Design review: a minibinder for a probable nicotinate-nucleotide adenylyltransferase

The starting design is an 81-residue helical minibinder, modelled against a loop-rich site on a probable nicotinate-nucleotide adenylyltransferase from a Flavobacteriaceae bacterium. All structures and binding changes here are computed predictions, not laboratory measurements.

Target sequence: MKKIGLFFGTFNPIHNGHLELAEFFLSNSDISEIYFIVTPVNPFKVNSKIIDDRFRFEMVKIATANEKNFYPSNIEFNIPPPNYTINTISKIIREFPNNKFSILMGEDNLSSFNKWKDYKLILENVELYIYPRENKFPVPDDLKNNPRIKSFKAPLINFSSTQIRNRVREDKGISTLVPRKVFDYIRKQNFYLLD

Starting design: SEEMTEEDKELIKRKLEEFPPYYGKGEIDEFFEKAMKETTKEEFKLFLREFRGYMSQHLIDKDDQEDLDEYLAEQLALAEQ

Computed backbone of the complex, before any changes:
């Protein structure tokens, strides 16, 4: 029975920080495969257009094509809104009944996890694997010492997709921040040039 | 650092349930404008904090939370004016 890591994000774009975290979990946990689950909508883009979820999914496909045990997923694209994580988890479990799952999230996201819809039911069905963030974030009292929540000493990632998008707009290099083929795709499509 | 009253919790829960997660930016701006008008400044600050926690389930990656935090900072600034 395989343990699958679920890595949610808009991936706008996917970058080397995402891939480094995913590789860490493959090498340092019981996770055997990572699914990059593309979030179809982020309505809080203030000063830039979010590119279409199909292009973001394509960039994830490009980034994972030659990576062993990394898989792109568009499973959320066909889930009716509102897109609560419990609904996505329920669909995944129905489609992959012989697997176990862990959601990969940062310490900052864990600090708010008890505000998620049906969070106790989520924990009945999956584990949470936690990577560190630069700042300290308190763990909610009701989640402390929960055996289904596991913290890992993963690398700290000190850059973001927002910084990458800003660098493209400002005609600054991003070649060390994304896979070469993702860089080439961004340039070919003229993504992120407008803010 | 004030704790939320039970009345504050219920008010915030009701407003969060009204959030249209599939709406465009204009509809989201109207949602926050309405919340600001219907609450005191202190209630609105509590609402922003609870909204941030509620929305994290839709924006799990750290990069996506930055976009949310930028938006909420702008809403707080509007309420402070």

Binder helices 3 and 4 and their connecting loop form most of the interface. Helix 3 lies against target Tyr84 and Trp116, the loop reaches target Phe8, and the acidic helix 4 meets target His15, His18, Ser161 and Arg165. Hydrophobic binder side chains gather around target Phe44. Each design is compared with the parent sequence, meaning the best one so far.

1. Glu66Asp is predicted to strengthen binding and enters the parent sequence. The shorter acid on helix 4 trades a hydrogen bond to target Ser160 for a salt bridge with target Arg133. That pairing plausibly outweighs both its closeness to the like-charged target Asp108 and the loss of binder Asp67's salt bridge to target Arg165.

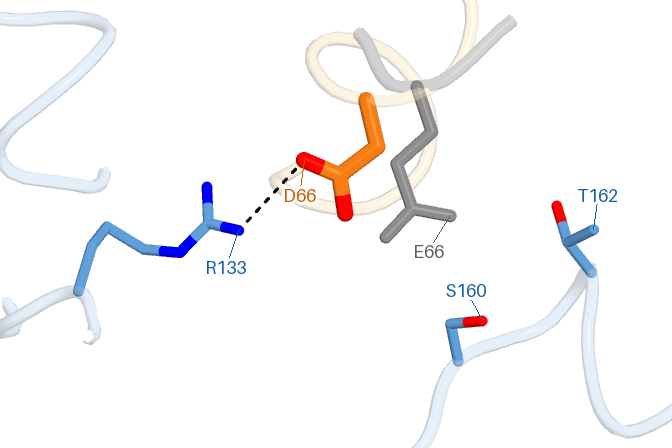
Glu66Asp, with the old side chain gray, the new one orange, and target Arg133, Ser160 and Thr162 blue. Dashes in these pictures mark polar contacts in a single prediction; the text counts only contacts that most of the models share.

2. Phe51Tyr + Leu68Trp is predicted to weaken binding greatly and is dropped. Both original residues, on helices 3 and 4, rest against target Phe44. The tryptophan keeps that contact, but the tyrosine only grazes it and the binder shifts. Added bulk or polarity may fit this hydrophobic cluster poorly.

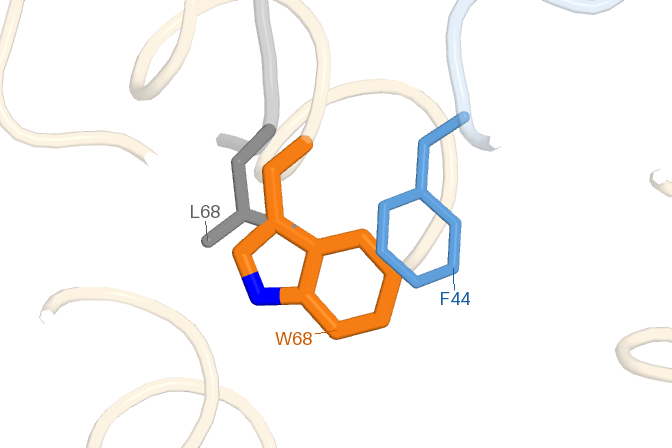
Leu68Trp beside target Phe44.

3. With Ser56Arg + Glu70Asp, binding is predicted to weaken sharply, so the parent sequence stands. Binder Ser56, on helix 3, normally hydrogen-bonds to target Trp116, and Glu70, on helix 4, pairs with target Lys45. The edited binder cannot be placed reliably, leaving crowding by arginine or a shortened acid as conjectures.

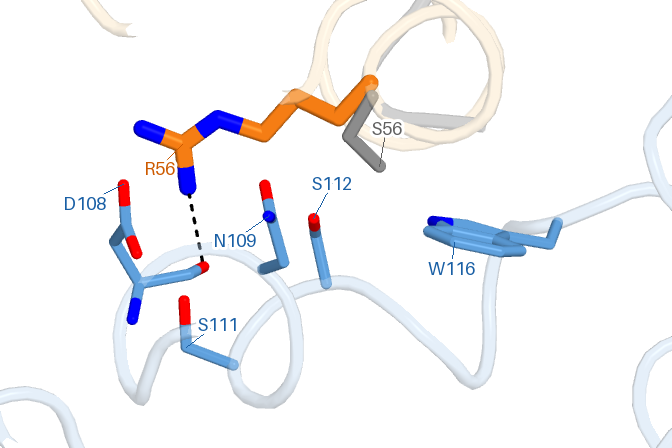
Ser56Arg near target Asn109, Ser112 and Trp116.

4. Pro21Phe + Ser56Tyr is predicted to weaken binding severely and is set aside. Aromatic rings replace a helix 1 proline that touches target Pro82 and the small serine bonded to target Asn109 and Trp116. Space may be short, but the modelled complex is too uncertain to tell.

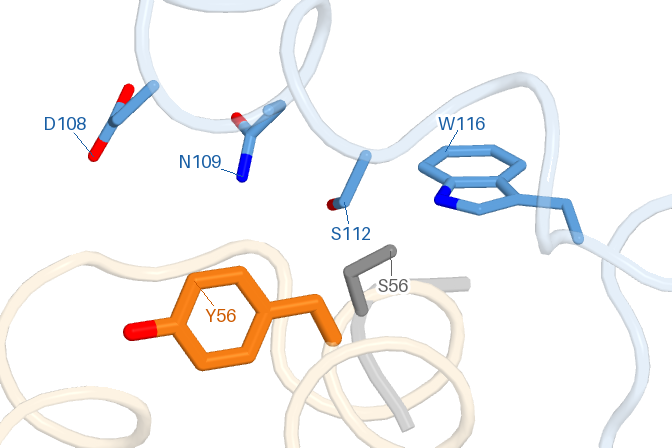
Ser56Tyr with target Asp108, Asn109, Ser112 and Trp116.

5. Ser56Ala + Asp63Glu + Glu70Gln is predicted to weaken binding greatly and is not kept. The edits remove the serine hydroxyl, neutralize the partner of target Lys45, and lengthen a helix 4 acid that hydrogen-bonds to target His15, His18 and Ser161. Any of these could matter, and no dependable arrangement emerges.

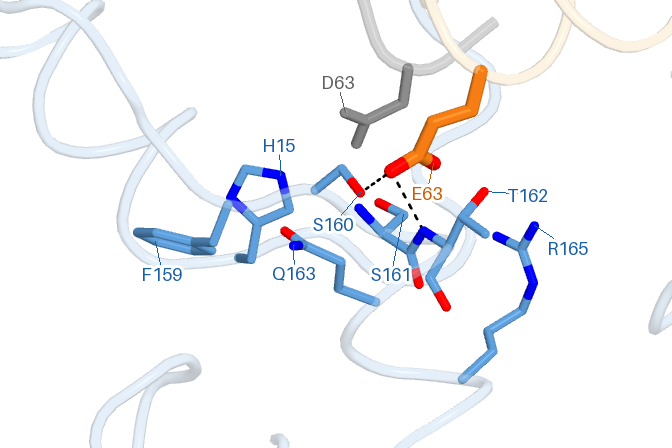
Asp63Glu near target His15, Ser160, Ser161 and Arg165.

6. For Asp61Ser + Lys62Arg, predicted binding weakens markedly, and neither edit is retained. In the parent sequence, loop residue Asp61 hydrogen-bonds to target His18, while Lys62 starts helix 4 against target Arg133 and Ile157. The new placement is unreliable, so the lost acid and bulkier base are only possible causes.

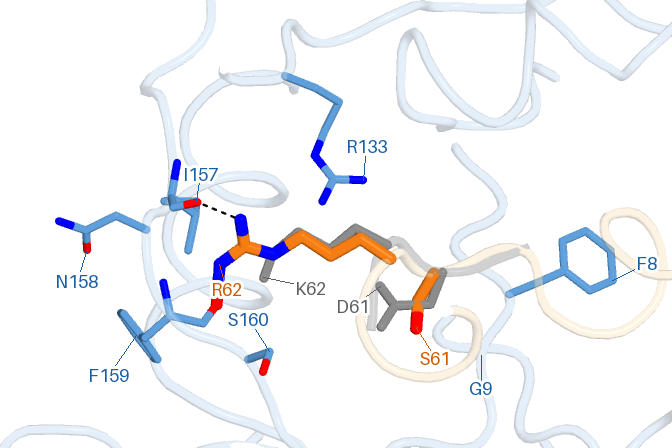
Asp61Ser + Lys62Arg with target Phe8, Arg133, Ile157 and Phe159.

7. Ser56Asp + Ile60Tyr is predicted to weaken binding substantially and is discarded. The aspartate hydrogen-bonds to target Asn109 and Ser112 but not Trp116. The loop tyrosine still meets target Phe8 and Trp116, yet loses isoleucine's backbone bond to target Asn109. Binder Asp61 also releases target His18, suggesting a disturbed loop.

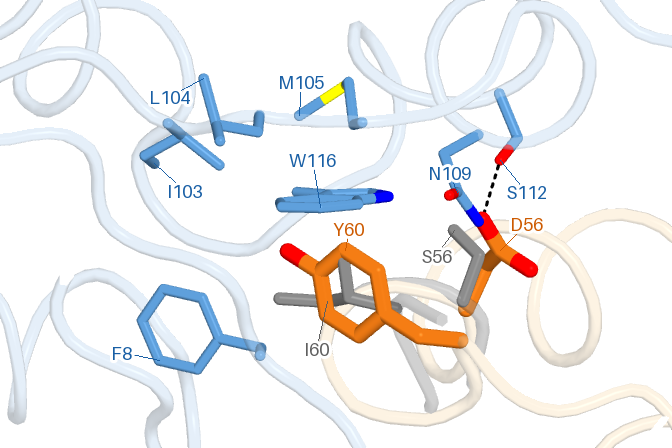
Ser56Asp + Ile60Tyr among target Phe8, Asn109, Ser112 and Trp116.

8. Phe19Tyr + Asp61Asn + Tyr71Asp is predicted to weaken binding sharply, leaving the parent sequence unchanged. Binder Phe19, on helix 1, only brushes target Phe44, whereas Tyr71, on helix 4, lies against it. Placing an acid there, or neutralizing the loop partner of target His18, could be costly, though no trustworthy structure shows this.

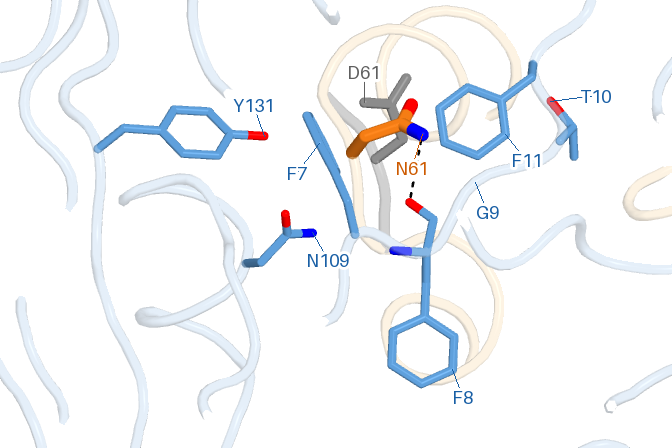
Asp61Asn near target Phe8, Gly9, Thr10 and Tyr131.

9. Asp66Lys is predicted to weaken binding greatly, so aspartate stays. The salt bridge to target Arg133 disappears, and lysine finds no lasting partner, not even target Asp108. With the starting glutamate also trailing aspartate, both charge and reach appear to matter here.

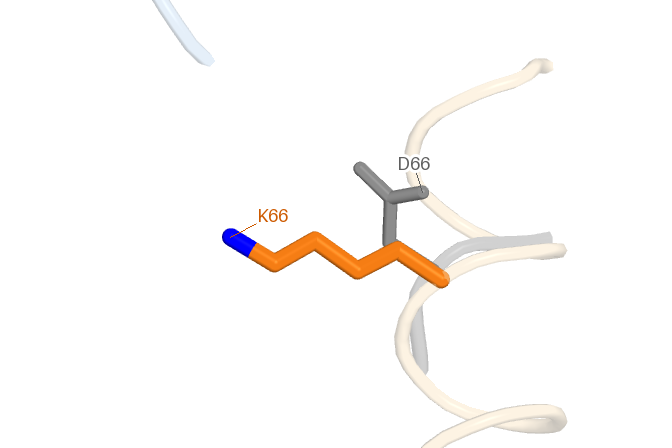
Asp66Lys, with the old binder laid onto the new pose and no target residue near enough to draw.

10. Pro21Glu is predicted to leave binding about unchanged and is not adopted in this design. Proline's contact with target Pro82 goes, and glutamate makes no stable replacement, while binder Tyr23 picks up target Pro43. The proline contact seems dispensable or readily offset.

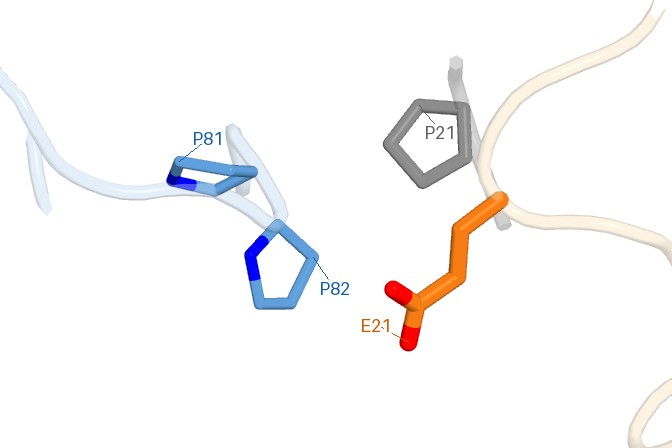
Pro21Glu beside target Pro81 and Pro82.

11. Pro20Ala + Pro21Glu + Ile60Leu is predicted to strengthen binding and becomes the parent sequence. On helix 1, alanine lightly touches target Pro82 and Tyr84, where proline had no steady contact, and glutamate stays free. Leucine preserves isoleucine's contacts with target Phe8, Trp116 and Asn109. Binder Phe19 and Tyr23 settle against target Pro43, perhaps because removing the prolines lets the backbone adjust. Pro21Glu alone is neutral, so the gain presumably needs one or both other edits.

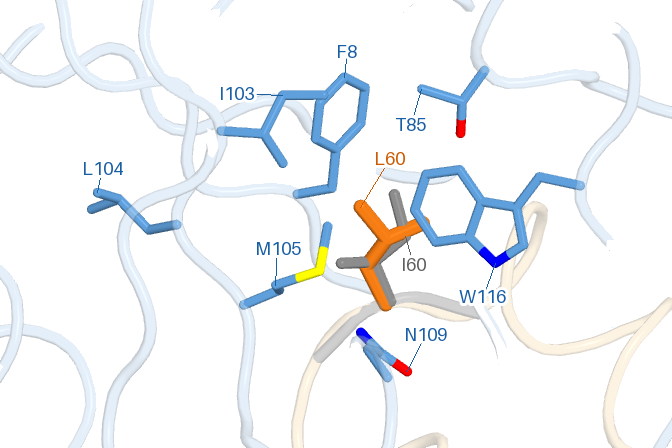
Ile60Leu among target Phe8, Ile103, Asn109 and Trp116.

12. Gly53Trp is predicted to weaken binding and is dropped. The helix 3 glycine skims target Ser112, Lys115 and Trp116, and tryptophan makes fuller contact with the first two. However, binder His58 loses target Pro82 and binder Gln65 loses target Asp108, so the large ring may disturb packing elsewhere.

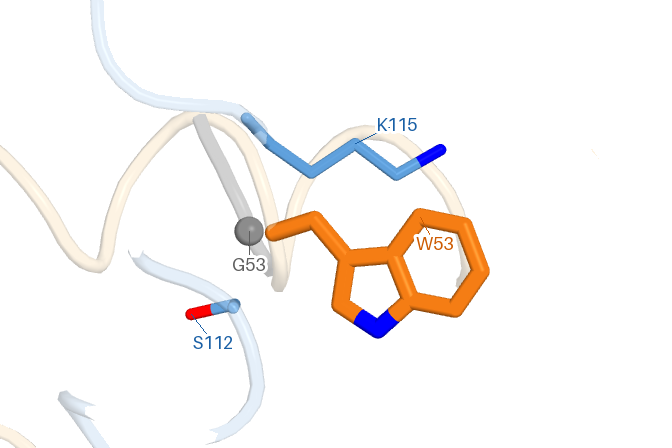
Gly53Trp next to target Ser112 and Lys115.

13. With Phe19Trp + Ser56Ile + Lys62Gln, binding is predicted to weaken severely, and the parent sequence holds. Tryptophan stays on target Pro43, but isoleucine lacks serine's bond to target Trp116. Glutamine hydrogen-bonds to target Arg133 while giving up lysine's contacts with target Ile157 and Phe159. Binder Phe51 and Met55 also leave target Phe44. These losses apparently exceed any relief of charge repulsion.

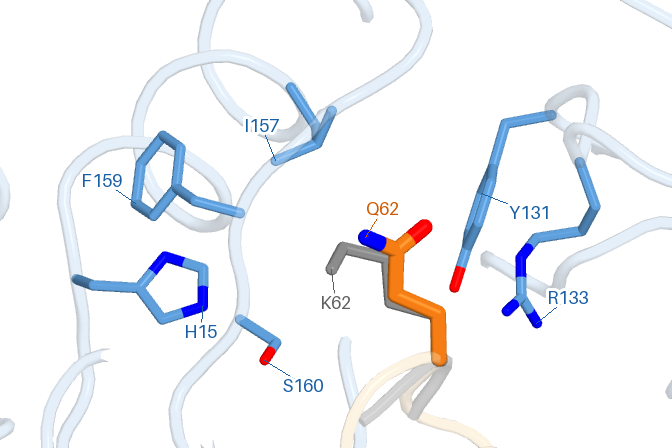
Lys62Gln with target Arg133, Ile157 and Phe159.

14. Tyr22Glu + His58Met is predicted to strengthen binding, and both edits are carried forward. Binder position 22, on helix 1, has no stable target contact before or after. On helix 3, methionine replaces histidine's bond to the target Asn83 backbone with packing along target Pro82, Asn83 and Tyr84. Neighboring binder Gln57 gains a backbone-to-backbone bond with target Thr85. A flexible nonpolar chain may seat this stretch better, though neither edit is tested alone.

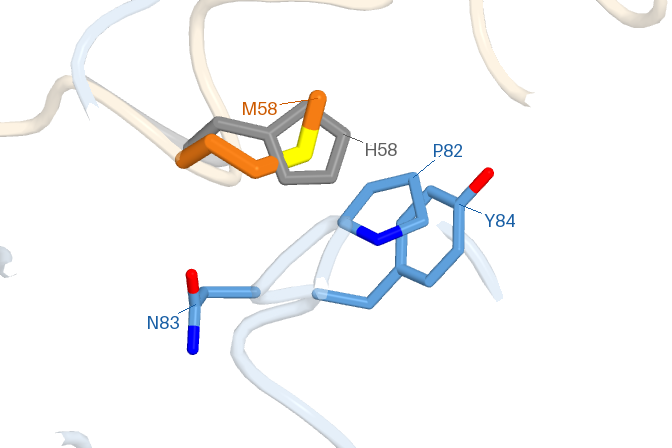
His58Met beside target Pro82, Asn83 and Tyr84.

15. Phe32Leu + Arg52Lys is predicted to weaken binding greatly and is set aside. Binder position 32, on helix 2, has no steady target contact either way. On helix 3, lysine loses only arginine's faint touch on target Asp108 and Ser112. Binder Asp63 does lose its bond to target His18, but the local contacts do not explain so large a drop.

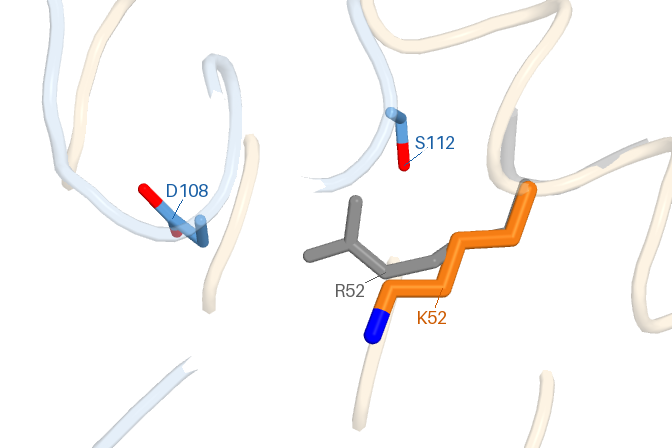
Arg52Lys near target Asp108 and Ser112.

16. Gln57Val + Asp67Val is predicted to weaken binding sharply and is not kept. Binder Gln57, on helix 3, lies against target Tyr84 and Trp116 and bonds to the target Lys117 backbone. Binder Asp67, on helix 4, engages target Thr162 and Arg165. Valine cannot supply those polar side-chain interactions, which may be why no reliable complex is obtained.

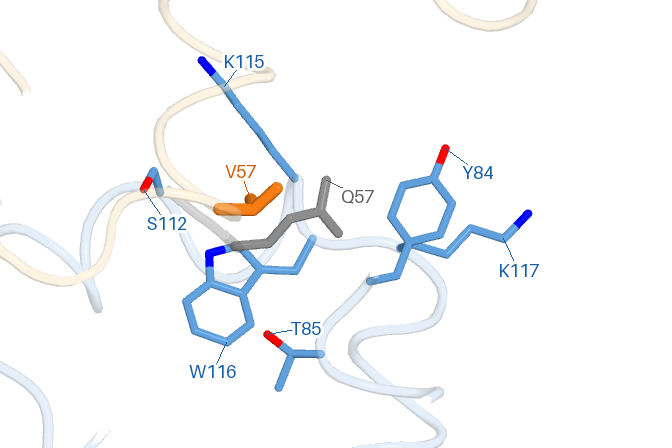
Gln57Val among target Tyr84, Thr85, Trp116 and Lys117.

Design 14 is the best overall and is predicted to bind far more strongly than the start. It carries Pro20Ala + Pro21Glu + Tyr22Glu + His58Met + Ile60Leu + Glu66Asp.

Final design: SEEMTEEDKELIKRKLEEFAEEYGKGEIDEFFEKAMKETTKEEFKLFLREFRGYMSQMLLDKDDQDDLDEYLAEQLALAEQ

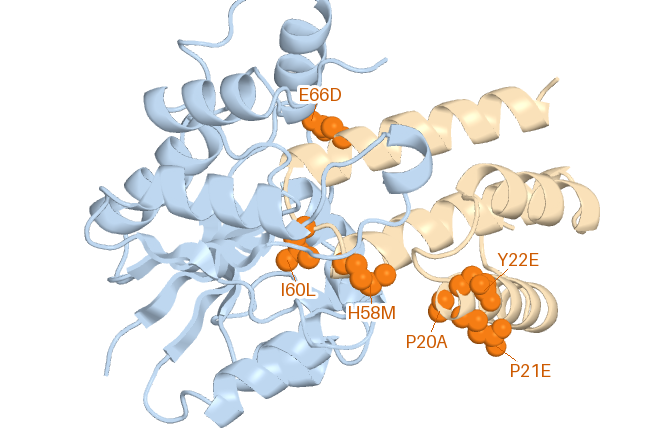
The final complex, with the target pale blue, the binder pale orange and side chains that differ from the start as orange spheres.

For this target, the predictions favor short acids on binder helix 4 and the preceding loop. Asp66, facing target Arg133, has the clearest support, outperforming both glutamate and lysine. Combined edits also suggest keeping binder Asp61 and Asp63 by the target histidines, Asp67 by target Arg165, and Lys62 along target Ile157.

Around target Trp116 and Phe8, the favored binder offers a small hydroxyl at 56, glutamine at 57 and an aliphatic residue such as leucine at 60. Methionine at 58 covers the target stretch from Pro82 to Tyr84. Binder Phe51, Met55, Leu59, Leu68 and Tyr71 give target Phe44 a hydrophobic surround, and the binder's aromatic Phe19 and Tyr23 cover target Pro43, with no need for prolines at 20 and 21.

The predictions argue against tryptophan at binder position 53 and a positive charge at 66. More tentatively, because these edits never come alone, they disfavor added bulk or charge around target Phe44 and replacement of binder Ser56, Phe32 or Arg52.